# Side-chain edits in a minibinder for a gene transfer agent protein

The target was a gene transfer agent protein from Rhodobacterales.

Target sequence: MQKEFRALLKGSAAVSALASAIDWGLLPQSVALPAIALELIDNADGLTMQGPDGLWRGRVQVDCYAGTYGGAVALSEAVIDLLSGYRSGNWRLIMLVAQRSNTETRASDQPYRISVDFMTNWRKTNG

Starting binder sequence: GPKKINIDKPYKRLEDKDGNTYKVYKLKKDTIFVFIRDKKGNYELYELDKKDEEELKKRGIEIN

Structure prediction before any mutation:
């Protein structure tokens, strides 16, 4: 699921035009901005009486970093436009569920960050 | 391009007696998703099966 989620973002012309990096986990301090950090909050395979059905339900946090607030907004809007309501192939549905900003809490040496959370339903085998 | 579902236009919006809210999405090929938000702000997203429909009925939620 993680490789495929990152691949969705990297495959978007709008997102790739804005973000210099898209990676899971912590970004290097030297990363060129704007940049995206991904965090998997939850991911579970559903179990049935017939065994695992291969449907993974997850929650992914997408942190959109930029040197300006407007840059973080632009990146987050490109991410939302790509992912909210997305359904294709193994992605049964991706749904935007939360958005938040660090503007009120950031230190002056920290980049602006807008975090967006998505619920995911991923089928490992789509057949 | 990839298919997009308009998440702002569910088939139904429902609420149970405990304050949980439900958005029902009907898709092609009889596929149904339910998005559930409890009053604590926890979220769940399900592609429905019969067991899920039975559980929803126990909560007073009819999706049809």
């Amino acid at each position: 699921m993680q490789k495929e989620f990152r691949a969705l973002l990297k495959g978007s012309a709008a997102v790739s035009a804005l973000a210099s990096a898209i990676d899971w986990g912590l970004l290097p301090q030297s990363v060129a901005l704007p940049a995206i950090a991904l965090e998997l909050i939850d991911n579970a395979d559903g179990l049935t009486m017939q065994g695992p059905d291969g449907l993974w339900r997850g929650r992914v946090q997408v942190d959109c970093y930029a040197g300006t607030y407007g840059g973080a907004v632009a990146l987050s809007e490109a991410v939302i436009d790509l992912l909210s309501g997305y359904r294709s192939g193994n992605w049964r549905l991706i749904m935007l569920v939360a958005q938040r900003s660090n503007t009120e809490t950031r230190a002056s040496d920290q980049p602006y960050r807008i975090s967006v959370d998505f619920m995911t339903n991923w089928r490992k085998t789509n057949g | 391009g990839p298919k997009k579902i308009n998440i702002d236009k569910p088939y139904k919006r429902l609420e149970d007696k405990d304050g949980n809210t439900y958005k029902v999405y009907k898709l092609k090929k009889d596929t149904i998703f339910v998005f559930i938000r409890d009053k604590k702000g926890n979220y769940e997203l399900y592609e429905l099966d019969k067991k899920d429909e039975e559980e929803l009925k126990k909560r007073g939620i009819e999706i049809n």

Every structure and binding outcome here was predicted, and none was measured.

## The N-terminal loop at target R87

Following K3E, the first candidate was predicted to bind more strongly than the starting design. Binder K3, in the N-terminal loop, had made a backbone-to-backbone hydrogen bond with target R87. Glutamate kept that bond, lay against the arginine and formed a salt bridge with it, although binder K4 lost a hydrogen bond to the backbone of target L82. Replacing a like charge with an opposite one was the likely benefit. This candidate became the parent sequence, meaning the best design so far, on which further edits were made and against which they were judged.

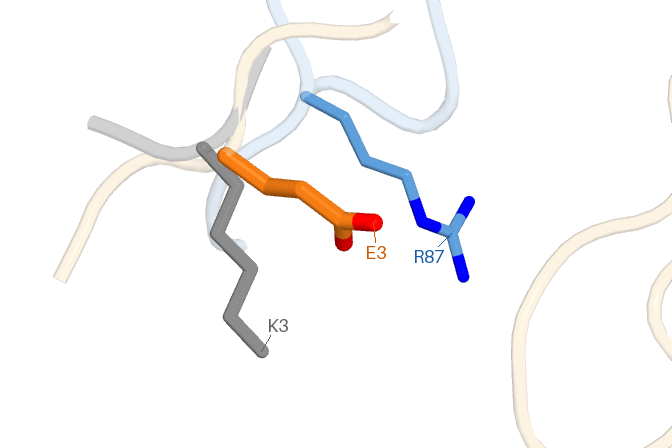
K3E beside target R87, with the old side chain in gray, the new one in orange and the target residue in blue. Here and below, any dashes link polar atoms that lie close in one sampled model; the text follows the consensus of the predictions, so the two can differ.

## The binder's strands at target M95 and R92

The Y25E variant probably bound far less strongly than the parent sequence, going by the prediction. Binder Y25, on the second strand, had rested against target M95. The variant could not be placed reliably on the target, so there were no new contacts to read. Aromatic rings make good partners for methionine, and a carboxylate was presumably a poor substitute.

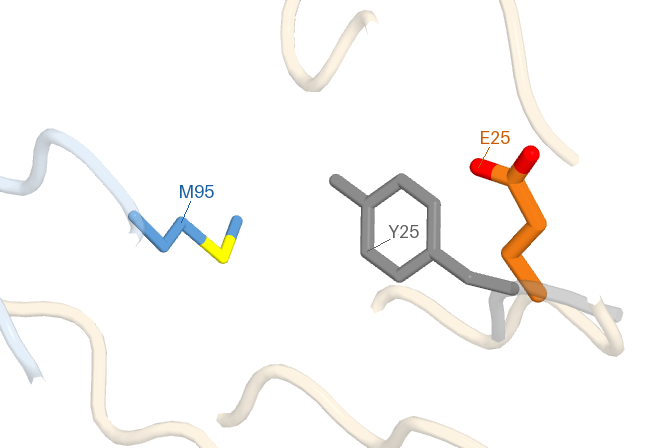
Y25E near target M95, with the variant laid onto the earlier design's pose.

Grafting E47R onto the parent sequence greatly loosened its predicted grip. Binder E47, on the fourth strand, had formed a salt bridge with target R92. The arginine variant gave no trustworthy binding geometry, but the simplest reading was that the edit had turned an attraction into a repulsion. E47 was kept.

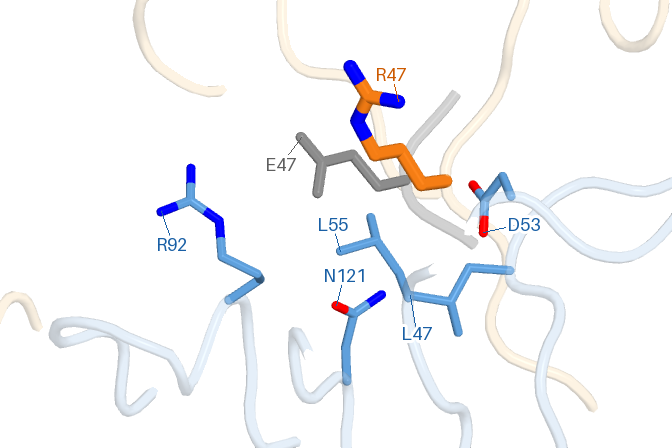
E47R with target R92, N121, L47, D53 and L55.

For Y25V, the computed result was a large loss of binding relative to the parent sequence. The ring that had met target M95 was removed, and again the complex was too uncertain to interpret. Valine is nonpolar and well suited to a strand, so charge alone could not explain the sensitivity of binder position 25. Both replacements pointed to a need for the reach or flat face of tyrosine.

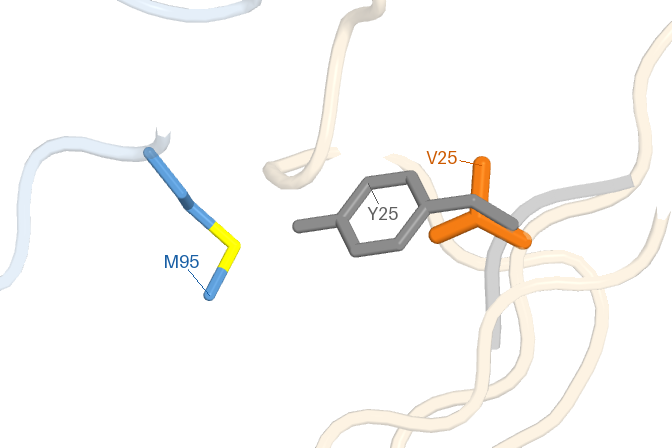
Y25V beside target M95.

## The third strand over target L93, M95 and V97

For F33I+R37V, predicted affinity fell relative to the parent sequence. On the binder's third strand, F33 had lain against target R92, L93 and N121, while R37 had only grazed target V97. No dependable pose emerged for this candidate. The phenylalanine had more contact to lose, but the cost could not be assigned to either edit, and neither was kept.

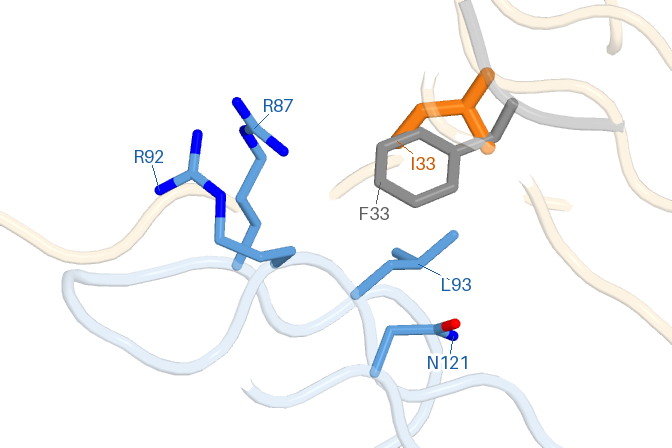
F33I among target R87, R92, L93 and N121.

Following F35Q+R59M, the binder was predicted to bind more weakly, and both edits were dropped. Binder F35 had covered target M95 and V97, whereas glutamine reached only M95, and binder Y43 also lost its contact with target R59. The binder's own residue 59, in its helix, made no lasting target contact as arginine or methionine. That cast suspicion on the polar amide over a nonpolar patch, although F35Q was never tested alone.

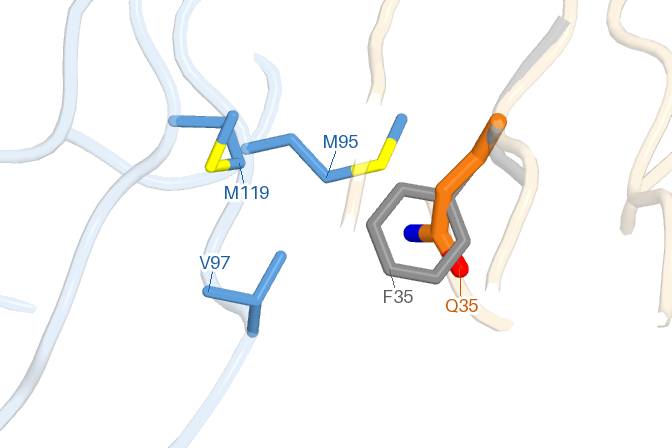
F35Q with target M95, V97 and M119.

The F33H variant probably bound about as strongly as the parent sequence, as modelled. Histidine met target R92, L93 and N121 just as phenylalanine had. Nearby, binder T31 gained a hydrogen bond to target R87, and binder E47 settled against target R92. A more polar ring thus seemed acceptable at this partly polar site, but it offered no advantage and F33 stayed.

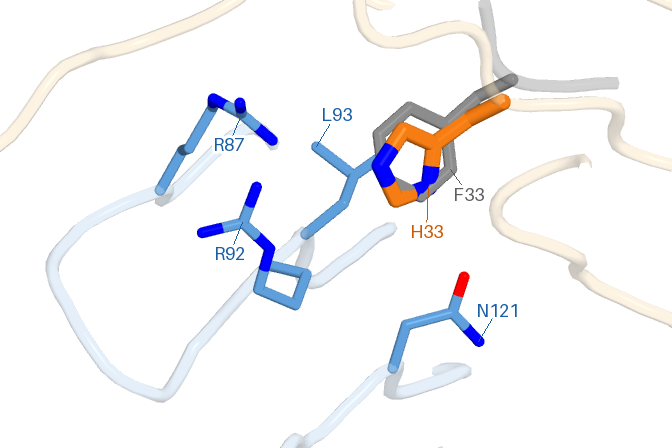
F33H among target R87, R92, L93 and N121.

## The binder's helix and adjoining strands

Grafting F33Q+D52L onto the parent sequence left its predicted grip about the same. Glutamine at binder position 33 kept the contact with target L93 but gave up R92 and N121. In the binder's helix, D52 had scarcely reached target M49, whereas leucine lay against M49 and Q50. Binder Y46 also gained a hydrogen bond to the backbone of target M49 and contact with Q50, and binder T31 met target R87. A gain at the helix may have offset a loss on the strand, or both edits may have been neutral. Neither was carried forward.

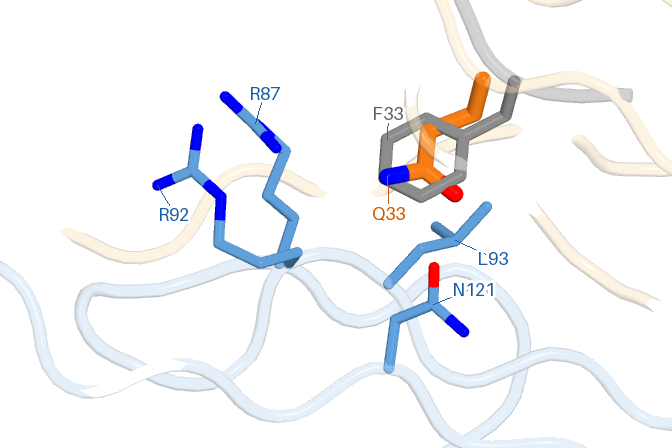
F33Q among target R87, R92, L93 and N121.

When Y43F+D52I was examined, the result was a gain in predicted binding, and this candidate became the parent sequence. On the binder's fourth strand, F43 touched target R59, V97 and M119 just as tyrosine had. Binder I52 packed against target M49, which aspartate had only brushed. The new nonpolar contact with methionine was the more obvious explanation, though this comparison alone could not exclude a benefit from removing the tyrosine hydroxyl.

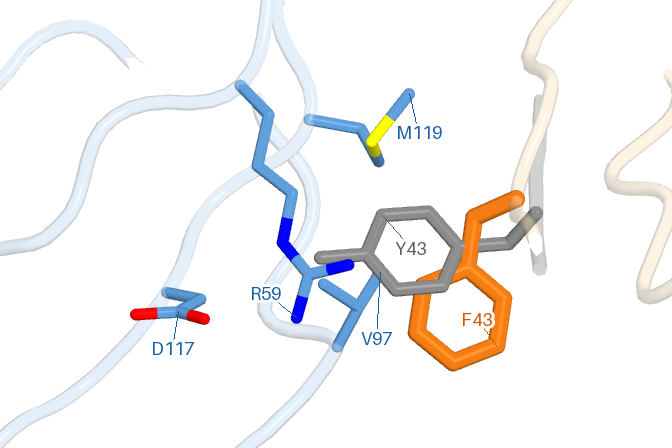
Y43F with target R59, V97, D117 and M119.

For L56A, computed affinity stayed roughly level. Binder L56, one helical turn from I52, had also touched target M49, and alanine made no sustained contact with the target. That contact appeared dispensable, perhaps because I52 already gave the methionine a partner. The parent sequence retained L56.

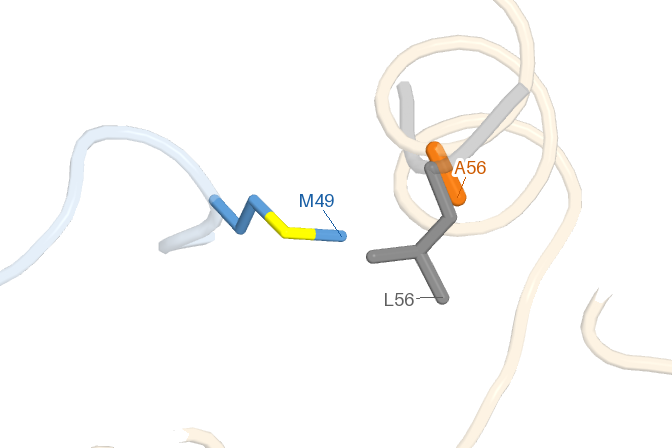
L56A near target M49.

## Around target G85, R87 and M95

Following L27V, the binder was predicted to bind more strongly, and the edit entered the parent sequence. Binder residue 27, on the second strand, lay against target R87 as either leucine or valine, so its own contacts did not explain the gain. Elsewhere, binder K4 recovered its hydrogen bond to the backbone of target L82 and came to rest on target Y86. The smaller, strand-favoring valine may have let the N-terminal loop seat better.

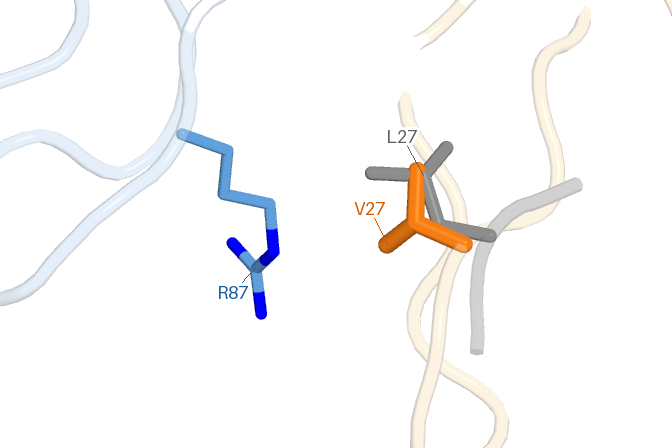
L27V beside target R87.

The I7L+I52D variant was expected to bind far less strongly, and it was set aside. In the binder's loop, I7 had touched target M95 and L96, while leucine touched G85 and M95. Returning binder position 52 to aspartate reduced the packing on target M49 to a glancing approach to M49 and Q50. Binder I5 gained contact with target R87, and binder K4 left target Y86. Losing the nonpolar helix contact plausibly hurt, but the reshaped loop side chain could have contributed too.

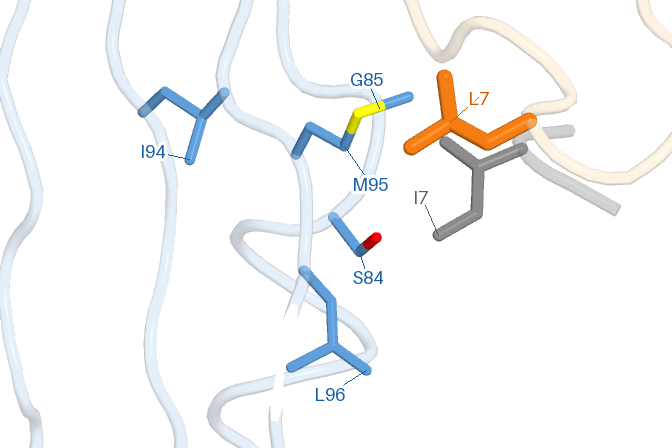
I7L with target S84, G85, I94, M95 and L96.

Introducing I7H into the parent sequence greatly loosened its modelled grip. Histidine made a hydrogen bond to target S84 but abandoned the packing against target M95 and L96. Binder L45 also lost target M95, and binder K4 lost target Y86. This single edit showed that position 7 mattered in its own right. A hydrogen bond that must compete with water was apparently a poor exchange for nonpolar burial, and I7 stayed.

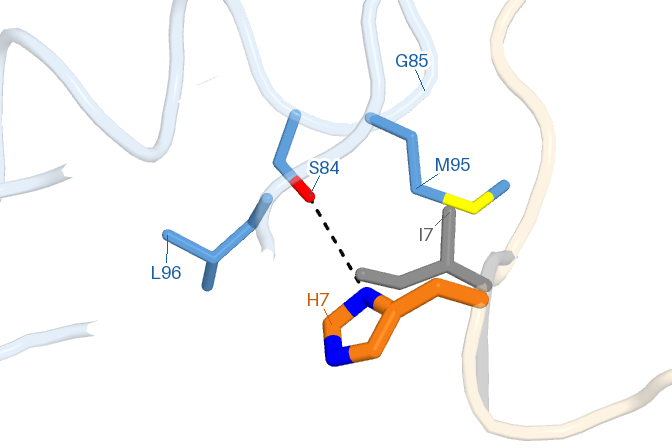
I7H with target S84, G85, M95 and L96.

## The patch at target V97 and M119

For F35L, the calculation gave a gain in binding, and the candidate became the parent sequence. Leucine at binder position 35 covered target M95 and V97 as phenylalanine had, while binder F43 lost contact with target R59. The contacts did not account for the improvement. Taken with the earlier glutamine candidate, it suggested that the site suited a nonpolar side chain and that leucine fitted more comfortably than a rigid ring.

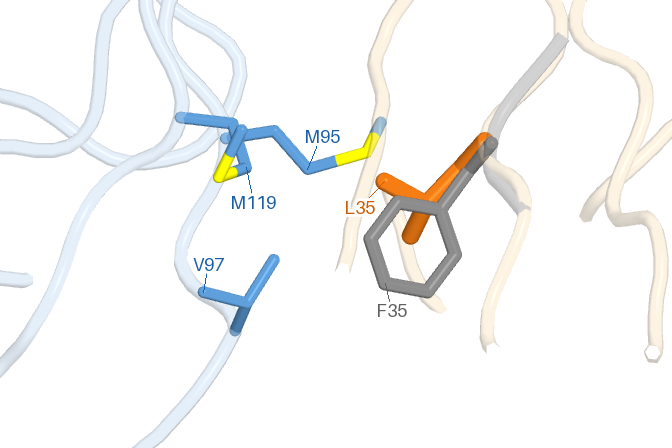
F35L with target M95, V97 and M119.

For F43Y, predicted affinity stayed about level, and F43 remained. Both rings lay on target V97 and M119, although the tyrosine variant lacked the backbone hydrogen bond that binder F43 had made to target N43. The hydroxyl seemed to matter little. By inference, D52I had probably supplied the earlier gain from Y43F+D52I, with the caveat that the surrounding sequence had since changed.

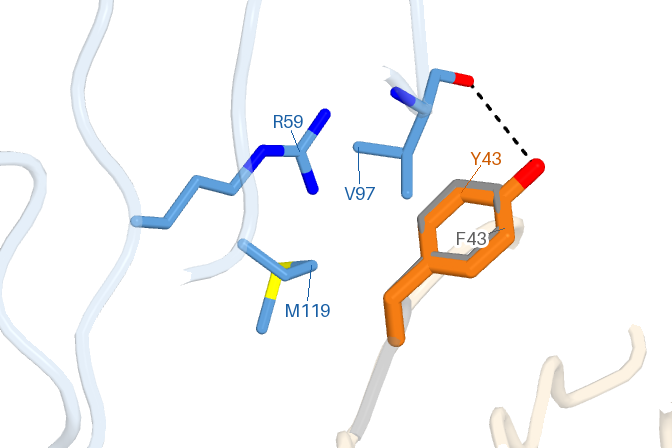
F43Y with target R59, V97 and M119.

## The backbone pairing at target G85 and R87

Following E3F, the binder was predicted to bind much more weakly. Phenylalanine preserved the main-chain hydrogen bond to target R87 but lost both the salt bridge and the side-chain packing of binder E3. An aromatic ring can stack on arginine, yet no such contact appeared here. With lysine and phenylalanine both ranking below glutamate, negative charge looked like the useful property, and E3 was kept.

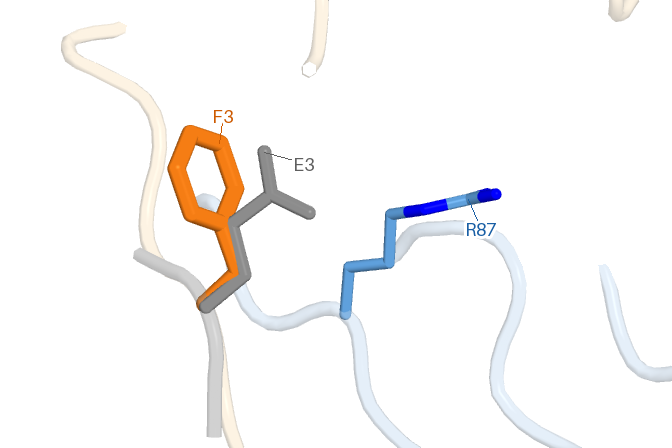
E3F beside target R87.

The I5Q+T31R variant probably bound far less strongly, according to the prediction. Glutamine retained binder I5's backbone hydrogen bond with target G85 and its contacts with G85 and L93, but brought a polar group to a nonpolar spot. Binder T31 had only skimmed target R87 and R92. Arginine there made a hydrogen bond to the R92 backbone while placing positive charge near both target arginines, and binder K4 lost target Y86. Repulsion, the cost of stripping water from the amide, or both could have been responsible. Neither edit was retained.

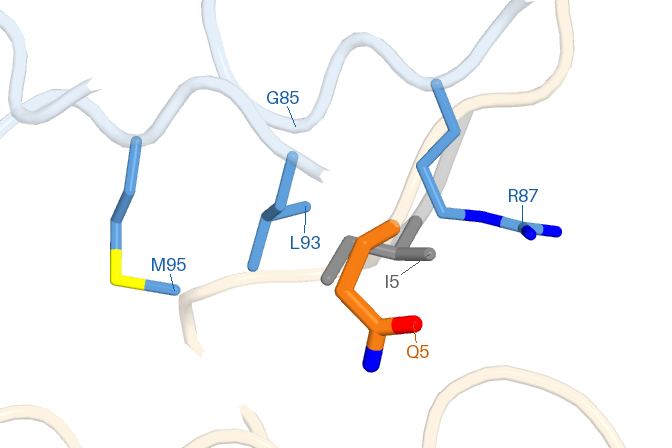
I5Q with target G85, R87, L93 and M95.

## The rings facing target M119 and L93

Grafting F43G onto the parent sequence sharply loosened its predicted grip. Binder F43 had covered target V97 and M119 and made a backbone hydrogen bond to target N43, whereas glycine had only marginal contact with target R59 and M119. Binder R37 gained a hydrogen bond to the backbone of target V97, and binder K4 lost target Y86. Removing the ring presumably uncovered the nonpolar patch, and glycine may also have made the strand less stable. F43 stayed.

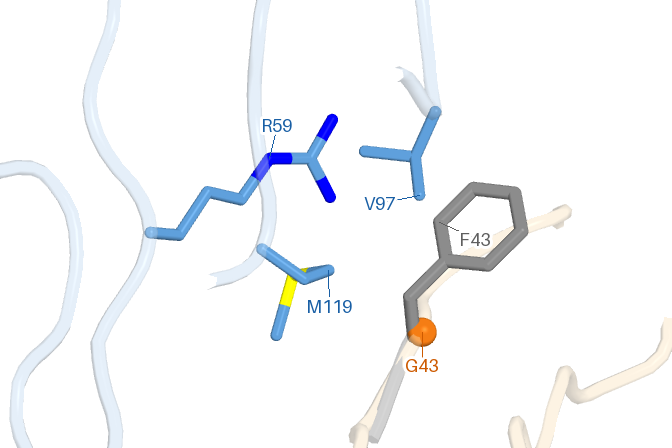
F43G with target R59, V97 and M119.

When F33T was examined, the result was a large loss of predicted binding relative to the parent sequence. Threonine gave up binder F33's contacts with target R92, L93 and N121 and merely grazed target R87. The rearrangement spread: binder I5 shifted its packing from target G85 to R87, binder Y25 left target M95, and binder L35 left target V97. New contacts from binder I7 to target L93 and binder E44 to target R57 did not compensate. Histidine had been tolerated, as had glutamine alongside D52L, so a short side chain branched near the backbone seemed a likelier problem than polarity. The isoleucine candidate fitted that reading, despite its accompanying edit.

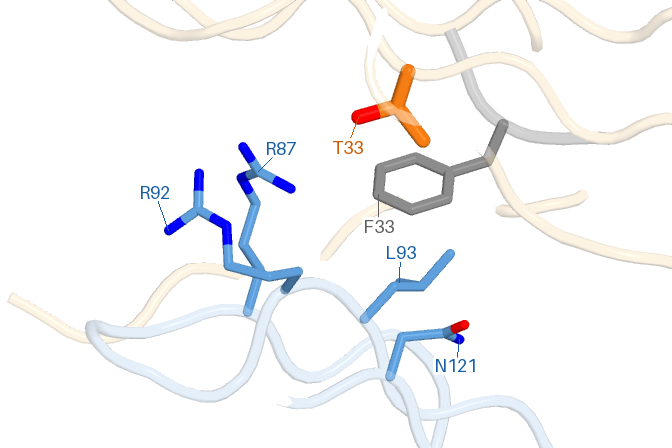
F33T among target R87, R92, L93 and N121.

## The whole interface

The best design was the parent sequence established with F35L, carrying K3E+L27V+F35L+Y43F+D52I. It ranked far above the starting design in predicted binding, and its interface was modelled with confidence.

Final binder sequence: GPEKINIDKPYKRLEDKDGNTYKVYKVKKDTIFVLIRDKKGNFELYELDKKIEEELKKRGIEIN

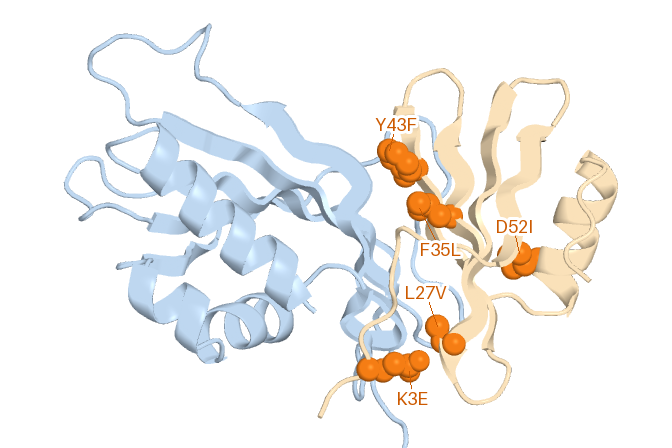
The whole final complex, with the target in pale blue, the binder in pale orange and side chains that differ from the start as orange spheres.

The predictions favored a binder that covered the target's nonpolar strand surface at L93, M95, V97 and M119. On the binder, that meant isoleucine at 7, tyrosine at 25, a phenylalanine or histidine ring at 33, leucine at 35, and phenylalanine or tyrosine at 43. Binder L45 spanned much of the same surface, though it was never varied, and binder I5 touched target L93 while pairing with the backbone of target G85. Valine was preferred to leucine at binder position 27. A nonpolar residue at 52, facing target M49, probably helped, although that evidence came from paired edits, while binder L56 could be trimmed without evident cost.

Beside this surface, the predictions favored glutamate at binder positions 3 and 47, opposite target R87 and R92. They argued against positive charge near those arginines, against short side chains in place of the rings at 25, 33 and 43, and against polar replacements at 7 and, less certainly, at 5 and 35.